Shaping a nanobody against a methyltransferase DNA-binding domain

A protein surface that mixes long, charged side chains with small residues poses an awkward chemical problem. A binder must cover enough nonpolar area to hold on, while compensating for any charged or polar group that it strips of water. The target that posed this problem here was a methylated-DNA-[protein]-cysteine S-methyltransferase DNA binding domain-containing protein from Candidatus Saccharibacteria, possibly represented by just one domain. The binder was a nanobody of 117 residues. All structures and binding effects described here were computed rather than measured.

Target sequence: MKSDSRNNNDFRAQVESFMAQVPAGRVTTYGDLAALAGHPYAARIVGGMAHYGDSELPWHRLVNRFGGLAAGYHGGRRTQAEHLAAEGVTCTNDVVDNFEELRWRPL

Starting nanobody sequence: QLQLVESGGGLVQAGGSLRLSCTASGSVDVMGWFRQGPGKEREFVAVIKWDVGTTYYVDSVKGRFTISRDNAKNTLYLQMNSLKSEDTAVYYCAATERNRGGFFDYWGKGTRVTVSS

Here is the predicted structure of the unmutated complex.
């Protein structure tokens, strides 16, 4: 009935736990984090968490299913690209270069 | 094993210019410059995507520093203009290796830049 009271805190905690594990030099996607946290259809909810979430987490490593940068990143796509570049991850036209190679696969 | 050798550091007056070089012994995907000032943590300065030439800079050096490369010599450059005392640091060349994913695994020994007033 009220889906926002159903394990939203547990889902957020799991998303943030996986986000914290993405190493420098790798990226993850909204869909991948949602799936790892047990709700593979909830990628839009992950996007909201990134915008309002714990600022200590490496949200710059979070991109869309095409490797595209986030307009809502603090400082915009340019700032996200600079943070990624400092870790060896470059972008072309706001899309991560070699995205499928750099896509994080836990396990 | 990929090796990186920097050169070009030295003593320079504030407002002056200096050019750093870094030669790589093999194929690279992304190369860049980092620096560590006295009592500070190492910080990103500039990187370049080797094959296409796209560049990124930390805000404090934009308009003053230019990163570039020479594919034929497998050599990275950093042209540093309008130098300030705050630019005093050991400058490190760093690289990612093609087909090894993104991550700066390879580092040079560094070259010292001192900017005097």
């Amino acid at each position: 009935m009220k889906s926002d009271s159903r394990n939203n805190n547990d889902f957020r905690a799991q998303v943030e736990s996986f986000m914290a594990q993405v190493p420098a030099g790798r990226v993850t996607t909204y869909g991948d984090l949602a799936a790892l946290a047990g709700h593979p259809y909830a990628a839009r909810i992950v996007g909201g968490m990134a915008h309002y979430g714990d600022s200590e987490l490496p949200w710059h490593r979070l991109v869309n299913r095409f490797g595209g940068l986030a307009a809502g990143y603090h400082g915009g796509r340019r700032t996200q690209a600079e943070h990624l570049a400092a870790e060896g991850v470059t972008c072309t036209n706001d899309v991560v270069d070699n995205f499928e190679e750099l896509r994080w696969r836990p396990l | 094993q990929l090796q990186l050798v920097e050169s070009g550091g030295g003593l320079v007056q504030a407002g002056g210019s200096l050019r750093l070089s870094c030669t790589a012994s093999g194929s690279v995907d992304v190369m860049g410059w980092f620096r560590q000032g006295p009592g500070k943590e190492r910080e990103f300065v500039a990187v370049i995507k080797w094959d296409v030439g796209t560049t990124y800079y930390v805000d404090s050096v934009k308009g003053r520093f230019t990163i570039s490369r020479d594919n034929a010599k497998n050599t990275l450059y950093l042209q540093m203009n309008s130098l300030k005392s705050e630019d005093t640091a050991v400058y490190y060349c760093a690289a990612t290796e093609r087909n090894r994913g993104g991550f700066f695994d390879y580092w040079g020994k560094g070259t010292r830049v001192t900017v005097s007033s």

Residues are numbered sequentially along each chain, without an antibody numbering scheme, and the nanobody's variable loops are called CDR1, CDR2 and CDR3. Every swap was made in the nanobody, and each mutant was built from the best design so far and compared with it. The starting design could not be placed reliably on the target.

The first mutant combined Y56A, at the edge of CDR2, with F104P in CDR3, and was predicted to bind more weakly than the start. Both swaps removed an aromatic ring, and the proline also restricted the backbone. Neither design had a dependable binding geometry, so no particular contact explained the loss.

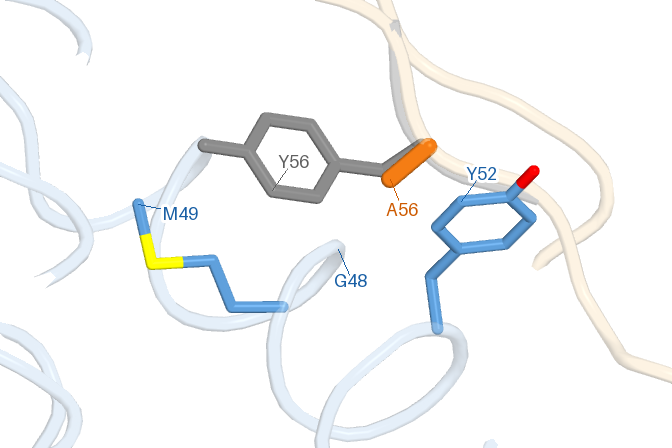
Y56A near target Gly48, Met49 and Tyr52, with the old binder laid onto the new pose, the old side chain in gray, the new one in orange and target residues in blue. These views use one predicted model apiece and draw its polar contacts as dashes; only those that persist from model to model count as bonds in the text.

Pairing K49L in CDR2 with R100Q in CDR3 also weakened predicted binding. Two positive side chains gave way to a hydrocarbon and a neutral amide, but the nanobody's position remained uncertain. The starting design was kept.

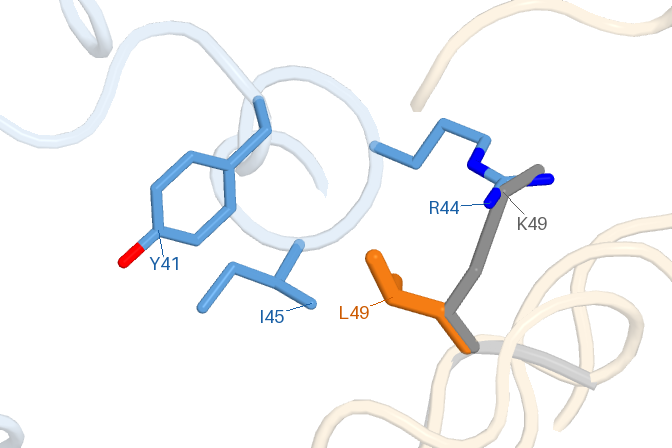
K49L with target Tyr41, Arg44 and Ile45, the old binder superimposed on the new pose.

A mutant carrying T54S in CDR2 and Y56G beside it was predicted to bind more weakly. These swaps trimmed a methyl group from one position and the whole side chain from the other. No trustworthy interface emerged from which to read a cause.

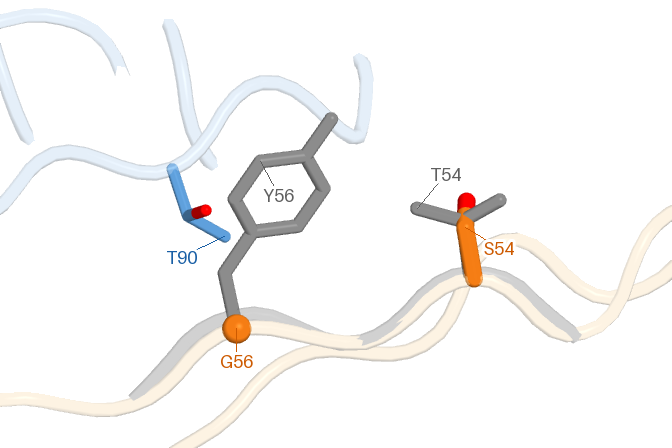
Y56G and T54S with target Thr90, the old binder superimposed on the new pose.

The single swap D29R in CDR1 lowered predicted affinity. It turned a short acidic side chain into a long basic one, but with the placement still unresolved, the effect could not be tied to any charge on the target.

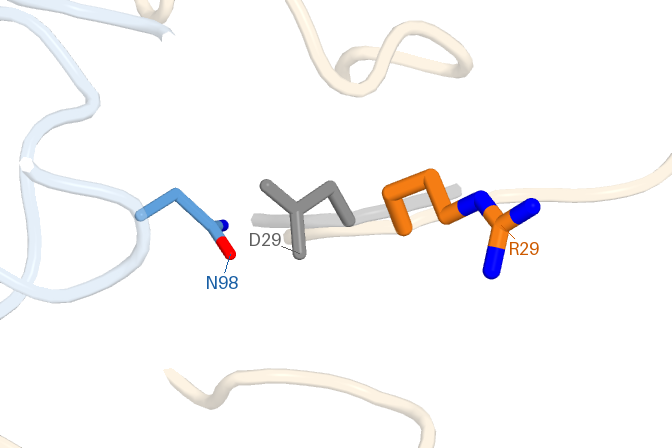
D29R with target Asn98.

With V30L in CDR1 and Y56D, the nanobody was again expected to bind more weakly. One swap lengthened an aliphatic side chain and the other exchanged a ring for a carboxylate. The modelled complex was too uncertain to show which mattered.

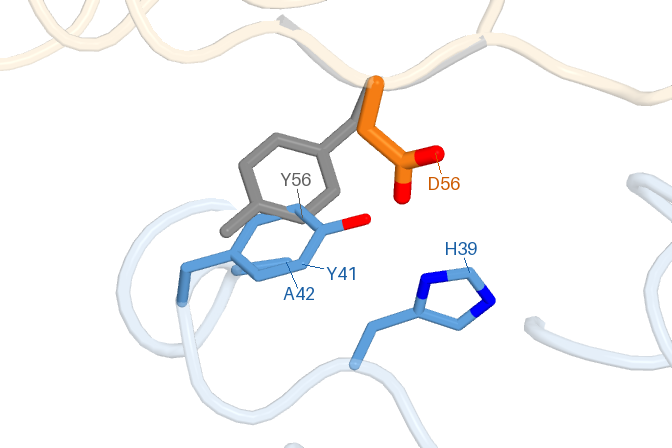
Y56D with target His39, Tyr41 and Ala42, the old binder superimposed on the new pose.

The next mutant joined V30I, R100K and F104Y and was predicted to bind more weakly. Each swap preserved the residue's broad character, whether aliphatic, basic or aromatic, and the binding geometry stayed undefined. The start remained the best design so far.

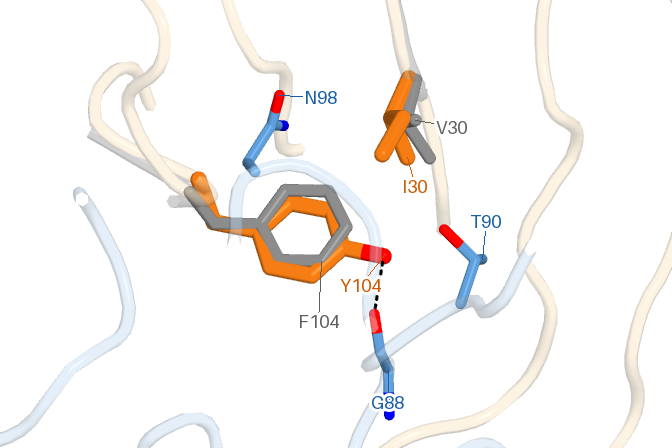
F104Y and V30I with target Gly88, Thr90 and Asn98, the old binder superimposed on the new pose.

The CDR3 swaps G101V and F103D gave a mutant that was predicted to bind more tightly. Unlike its parent, it took up a credible position on the target. Nanobody Val101 lay against target Arg26, Glu101 and Leu102, while nanobody Asp103 rested on target Ala24. Valine offers a nonpolar surface that glycine lacks, which plausibly suited the leucine and the hydrocarbon stems of the two charged residues. Aspartate may have fitted beside the target's loop more easily than a bulky phenylalanine. Because the swaps arrived together, neither could take sole credit, and both were carried forward.

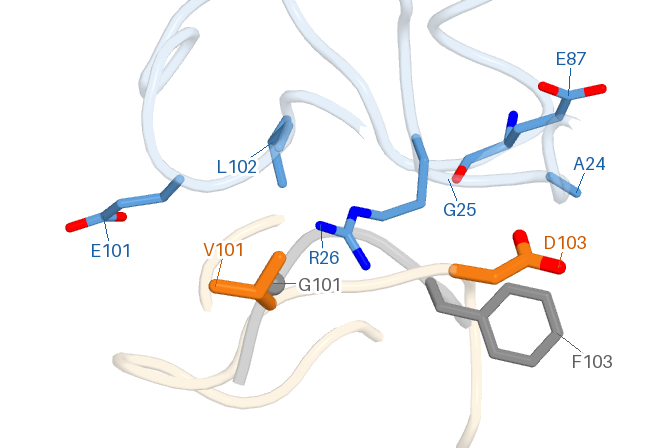
G101V and F103D with target Ala24, Gly25, Arg26, Glu87, Glu101 and Leu102.

On this new background, K49D, G102E and D103Y together made predicted binding much weaker. In the parent, nanobody Lys49 had leaned on target Thr90, nanobody Gly102 had grazed target Gly25, Glu87 and Leu102, and nanobody Asp103 had met target Ala24. The mutant no longer had a reliable placement. A new glutamate near target Glu87 could have brought both crowding and repulsion, although the charge reversal or the added ring might equally have been responsible.

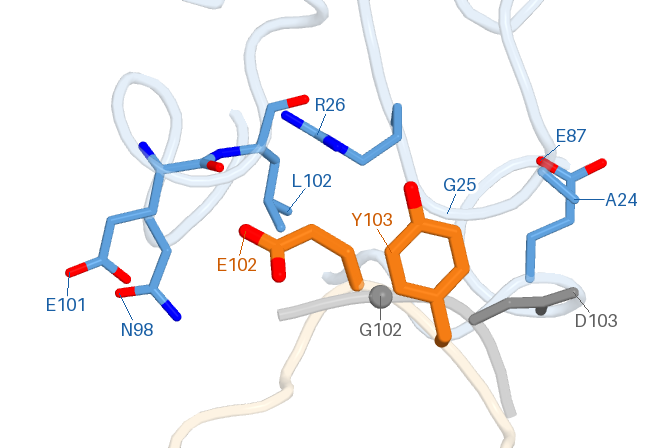
D103Y and G102E laid onto the earlier design's pose, with target residues including Ala24, Gly25, Arg26, Glu87 and Leu102.

The mutant with V52T in CDR2 and T96L and D103F in CDR3 was predicted to bind far more weakly. Nanobody Val52 had made no consistent contact, and nanobody Thr96 had only brushed target Gly88. The third swap restored phenylalanine where aspartate had met target Ala24, and the complex again became ill defined. This was consistent with a preference for aspartate there, but did not isolate it.

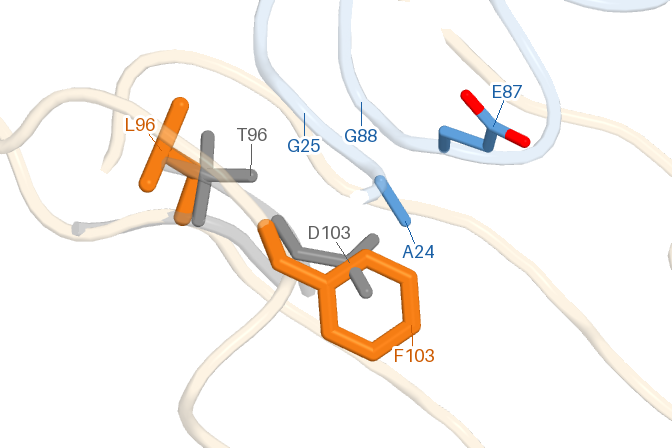
D103F and T96L with target Ala24, Gly25, Glu87 and Gly88.

Combining V28I in CDR1 with R98K and D105E in CDR3 yielded a mutant predicted to bind more tightly. None of these positions touched the target consistently, before or after, so their contacts did not explain the gain. Elsewhere, nanobody Asp103 came to lie against target Glu87. That might reflect a small adjustment of the loop, since two acidic side chains would not be expected to attract each other. All three swaps passed into the best design so far.

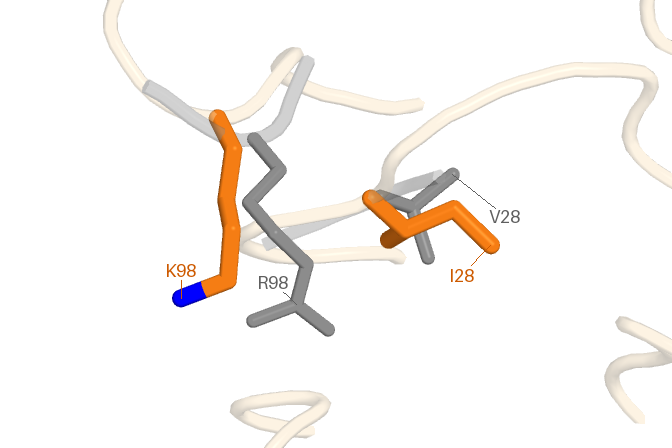
V28I and R98K, with no target residue close enough to be drawn.

The mutant carrying D103E alone was predicted to bind more weakly. Aspartate had touched both Ala24 and Glu87 of the target, whereas glutamate kept only the contact with Ala24. The swap preserved the charge and added one methylene group, which suggested that length and fit mattered here and that negative charge alone was not enough. Aspartate was retained.

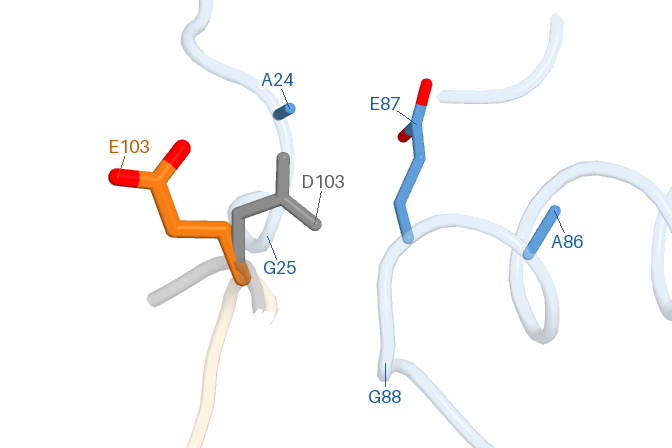
D103E with target Ala24, Gly25, Ala86, Glu87 and Gly88.

The mutant carrying Y56F alone was predicted to bind more tightly. Tyrosine had rested against target Ala81, Ala85 and Thr90 and formed a hydrogen bond to the backbone of target Cys91. Without the hydroxyl, the ring lay instead along the target helix, against Arg78, Ala81, Glu82 and Ala85. The small alanines and the stems of their charged neighbours probably offered a good seat for a wholly nonpolar ring.

The change also reached the surrounding framework. Nanobody Phe44 gained contact with target Glu82 and Ala85, and the backbone of nanobody Tyr57 formed a hydrogen bond with target Arg78. Nanobody Asp59 no longer sat near the like charge of target Glu82. In exchange, nanobody Lys62 lost its salt bridge to that glutamate, and nanobody Lys49 parted from target Thr90. A closer fit to the helix apparently outweighed these losses, and Y56F was carried forward.

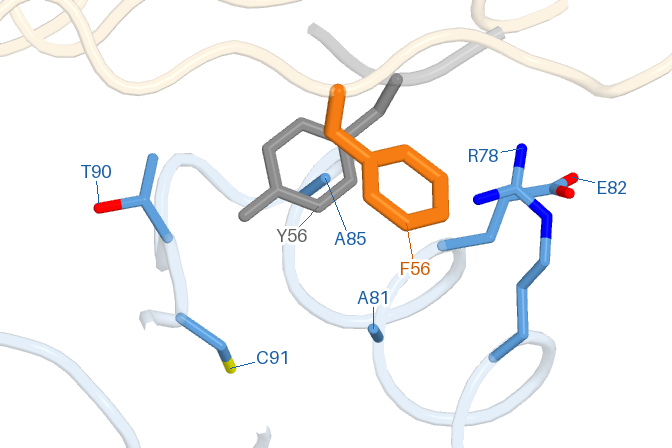
Y56F with target Arg78, Ala81, Glu82, Ala85, Thr90 and Cys91.

The CDR3 swaps T96G, V101G and D103F produced a mutant expected to bind much more weakly. Where valine had pressed against target Arg26, Glu101 and Leu102, glycine only skimmed Gly25, Arg26 and Leu102. Nanobody Phe103 still touched target Ala24, but lacked the backbone-to-backbone hydrogen bond that Asp103 had made with it in the parent, as well as the contact with target Glu87. Nanobody position 96 lost its light touch on target Gly88. The binder also shifted, separating its Phe44 from target Glu82, so a looser CDR3 may have disturbed the wider interface. The swaps were not kept.

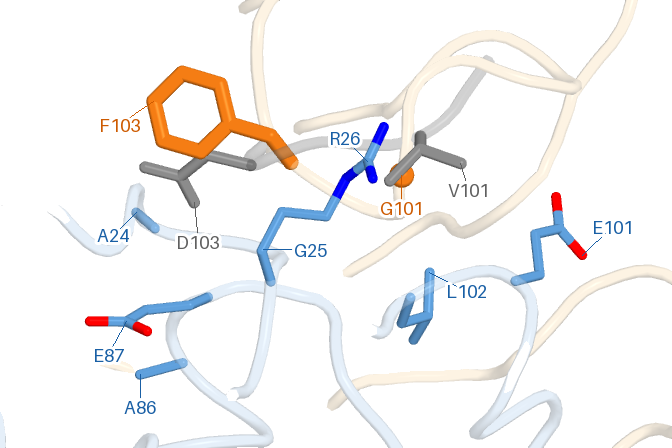
D103F and V101G with target Ala24, Gly25, Arg26, Ala86, Glu87, Glu101 and Leu102.

Predicted binding was also far weaker with F56Y, D103N and F104M. The restored tyrosine regained its hydrogen bond to the backbone of target Cys91 and touched Ala85 and Thr90, but covered less of the helix. The contact of nanobody Phe44 with target Glu82 and the hydrogen bond of nanobody Tyr57 with target Arg78 disappeared, while nanobody Asp59 again approached target Glu82. This largely reversed the changes seen with Y56F. In CDR3, Asn103 still met target Ala24 but lost the backbone hydrogen bond and the contact with target Glu87. Nanobody Met104 reached only target Gly88, where the broader phenylalanine had spanned Ala86, Glu87 and Gly88. Each swap could therefore have contributed.

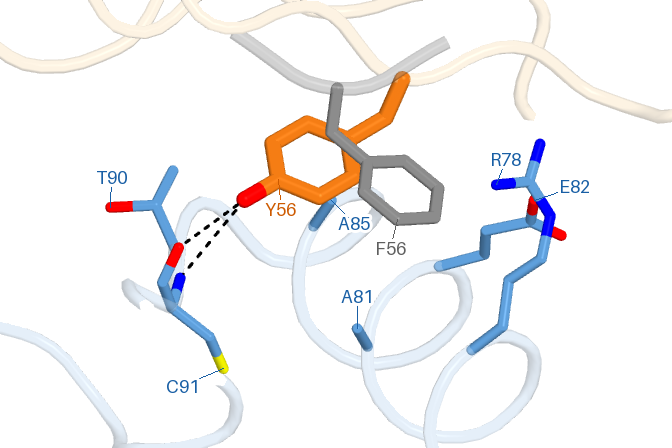
F56Y with target Arg78, Ala81, Glu82, Ala85, Thr90 and Cys91.

A mutant bearing F56L, D103T and F104R was predicted to bind far more weakly. It gave up the ring that had covered the target helix, the aspartate beside target Ala24 and the ring over target Ala86 to Gly88. No dependable complex remained in which to inspect the replacements. Leucine may have been too small and arginine too polar to stand in for the rings, but their effects could not be separated from that of threonine.

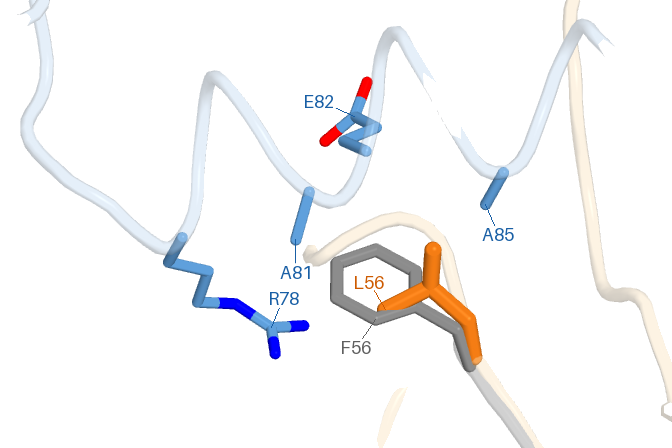
F56L laid onto the earlier design's pose, with target Arg78, Ala81, Glu82 and Ala85.

Introducing F56Y, K98R and D103Y lowered predicted affinity sharply. Nanobody Lys98 had made no lasting contact, whereas Phe56 and Asp103 had both sat within the interface, and the mutant could not be positioned with confidence. Tyrosine had already fared worse than phenylalanine at position 56, and a large ring at position 103 may have added to the cost.

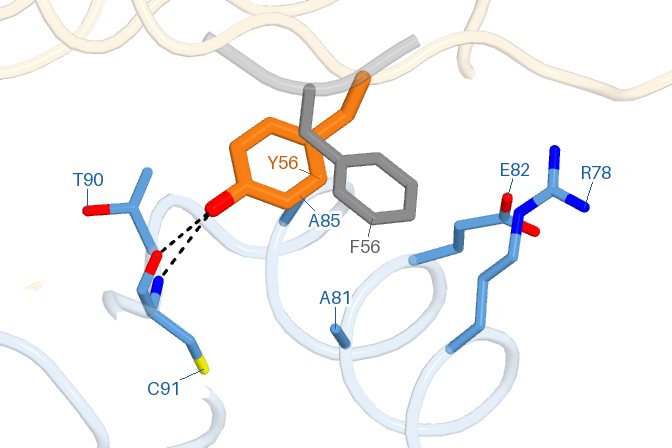
F56Y beside target Arg78, Ala81, Glu82, Ala85, Thr90 and Cys91.

With the adjacent swaps G102Y and D103E, the nanobody was predicted to bind much more weakly. Its Gly102 had lightly touched target Ala24, Gly25 and Glu87, next to the backbone hydrogen bond made by its Asp103. The mutant had no well-defined binding geometry. The loss was larger than that from D103E alone on an earlier background, suggesting that tyrosine either lacked room or prevented a loop shape that glycine allowed.

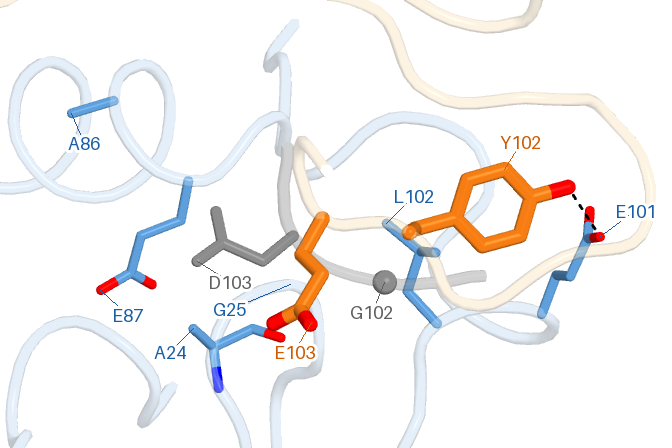
D103E and G102Y with target Ala24, Gly25, Ala86, Glu87, Glu101 and Leu102.

The best design overall was thus the one obtained with Y56F, which differed from the start by V28I, Y56F, R98K, G101V, F103D and D105E. It was predicted to bind far more tightly than the starting nanobody, although its interface was modelled with only moderate confidence.

Final nanobody sequence: QLQLVESGGGLVQAGGSLRLSCTASGSIDVMGWFRQGPGKEREFVAVIKWDVGTTFYVDSVKGRFTISRDNAKNTLYLQMNSLKSEDTAVYYCAATEKNRVGDFEYWGKGTRVTVSS

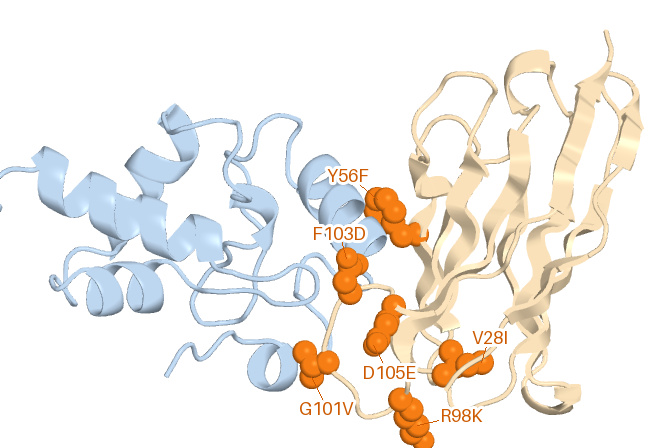
The whole final complex, with the target in pale blue, the binder in pale orange and the side chains that differ from the start as orange spheres.

Taken together, the predictions favored a binder that laid nonpolar side chains along the target's alanine-bearing helix, from Arg78 to Glu87. Nanobody Phe56 was central to this patch and did better than tyrosine in a direct comparison, despite giving up a hydrogen bond. Nanobody Phe34, Phe44 and Val47 between them covered target Glu82, Ala85 and Ala86, and nanobody Phe104 and Val30 extended the cover to target Gly88, though none of these was tested alone. Target Arg78 formed a hydrogen bond with the backbone of nanobody Tyr57 and a salt bridge with nanobody Asp59, while the nearby positive charge of nanobody Lys62 remained a possible liability.

In CDR3, the predictions favored a compact hydrophobic residue, Val101, against target Arg26, Glu101 and Leu102. Next to it they favored glycine at nanobody position 102 and a short aspartate at position 103, with its backbone hydrogen-bonded to that of target Ala24. The clearest things to avoid were a hydroxyl on the ring at position 56 and a longer acid at position 103. On the less direct evidence of combined swaps, the predictions also disfavored bulky residues at positions 102 and 103, removal of the side chain at 101, and loss of the aromatic rings at 56 and 104.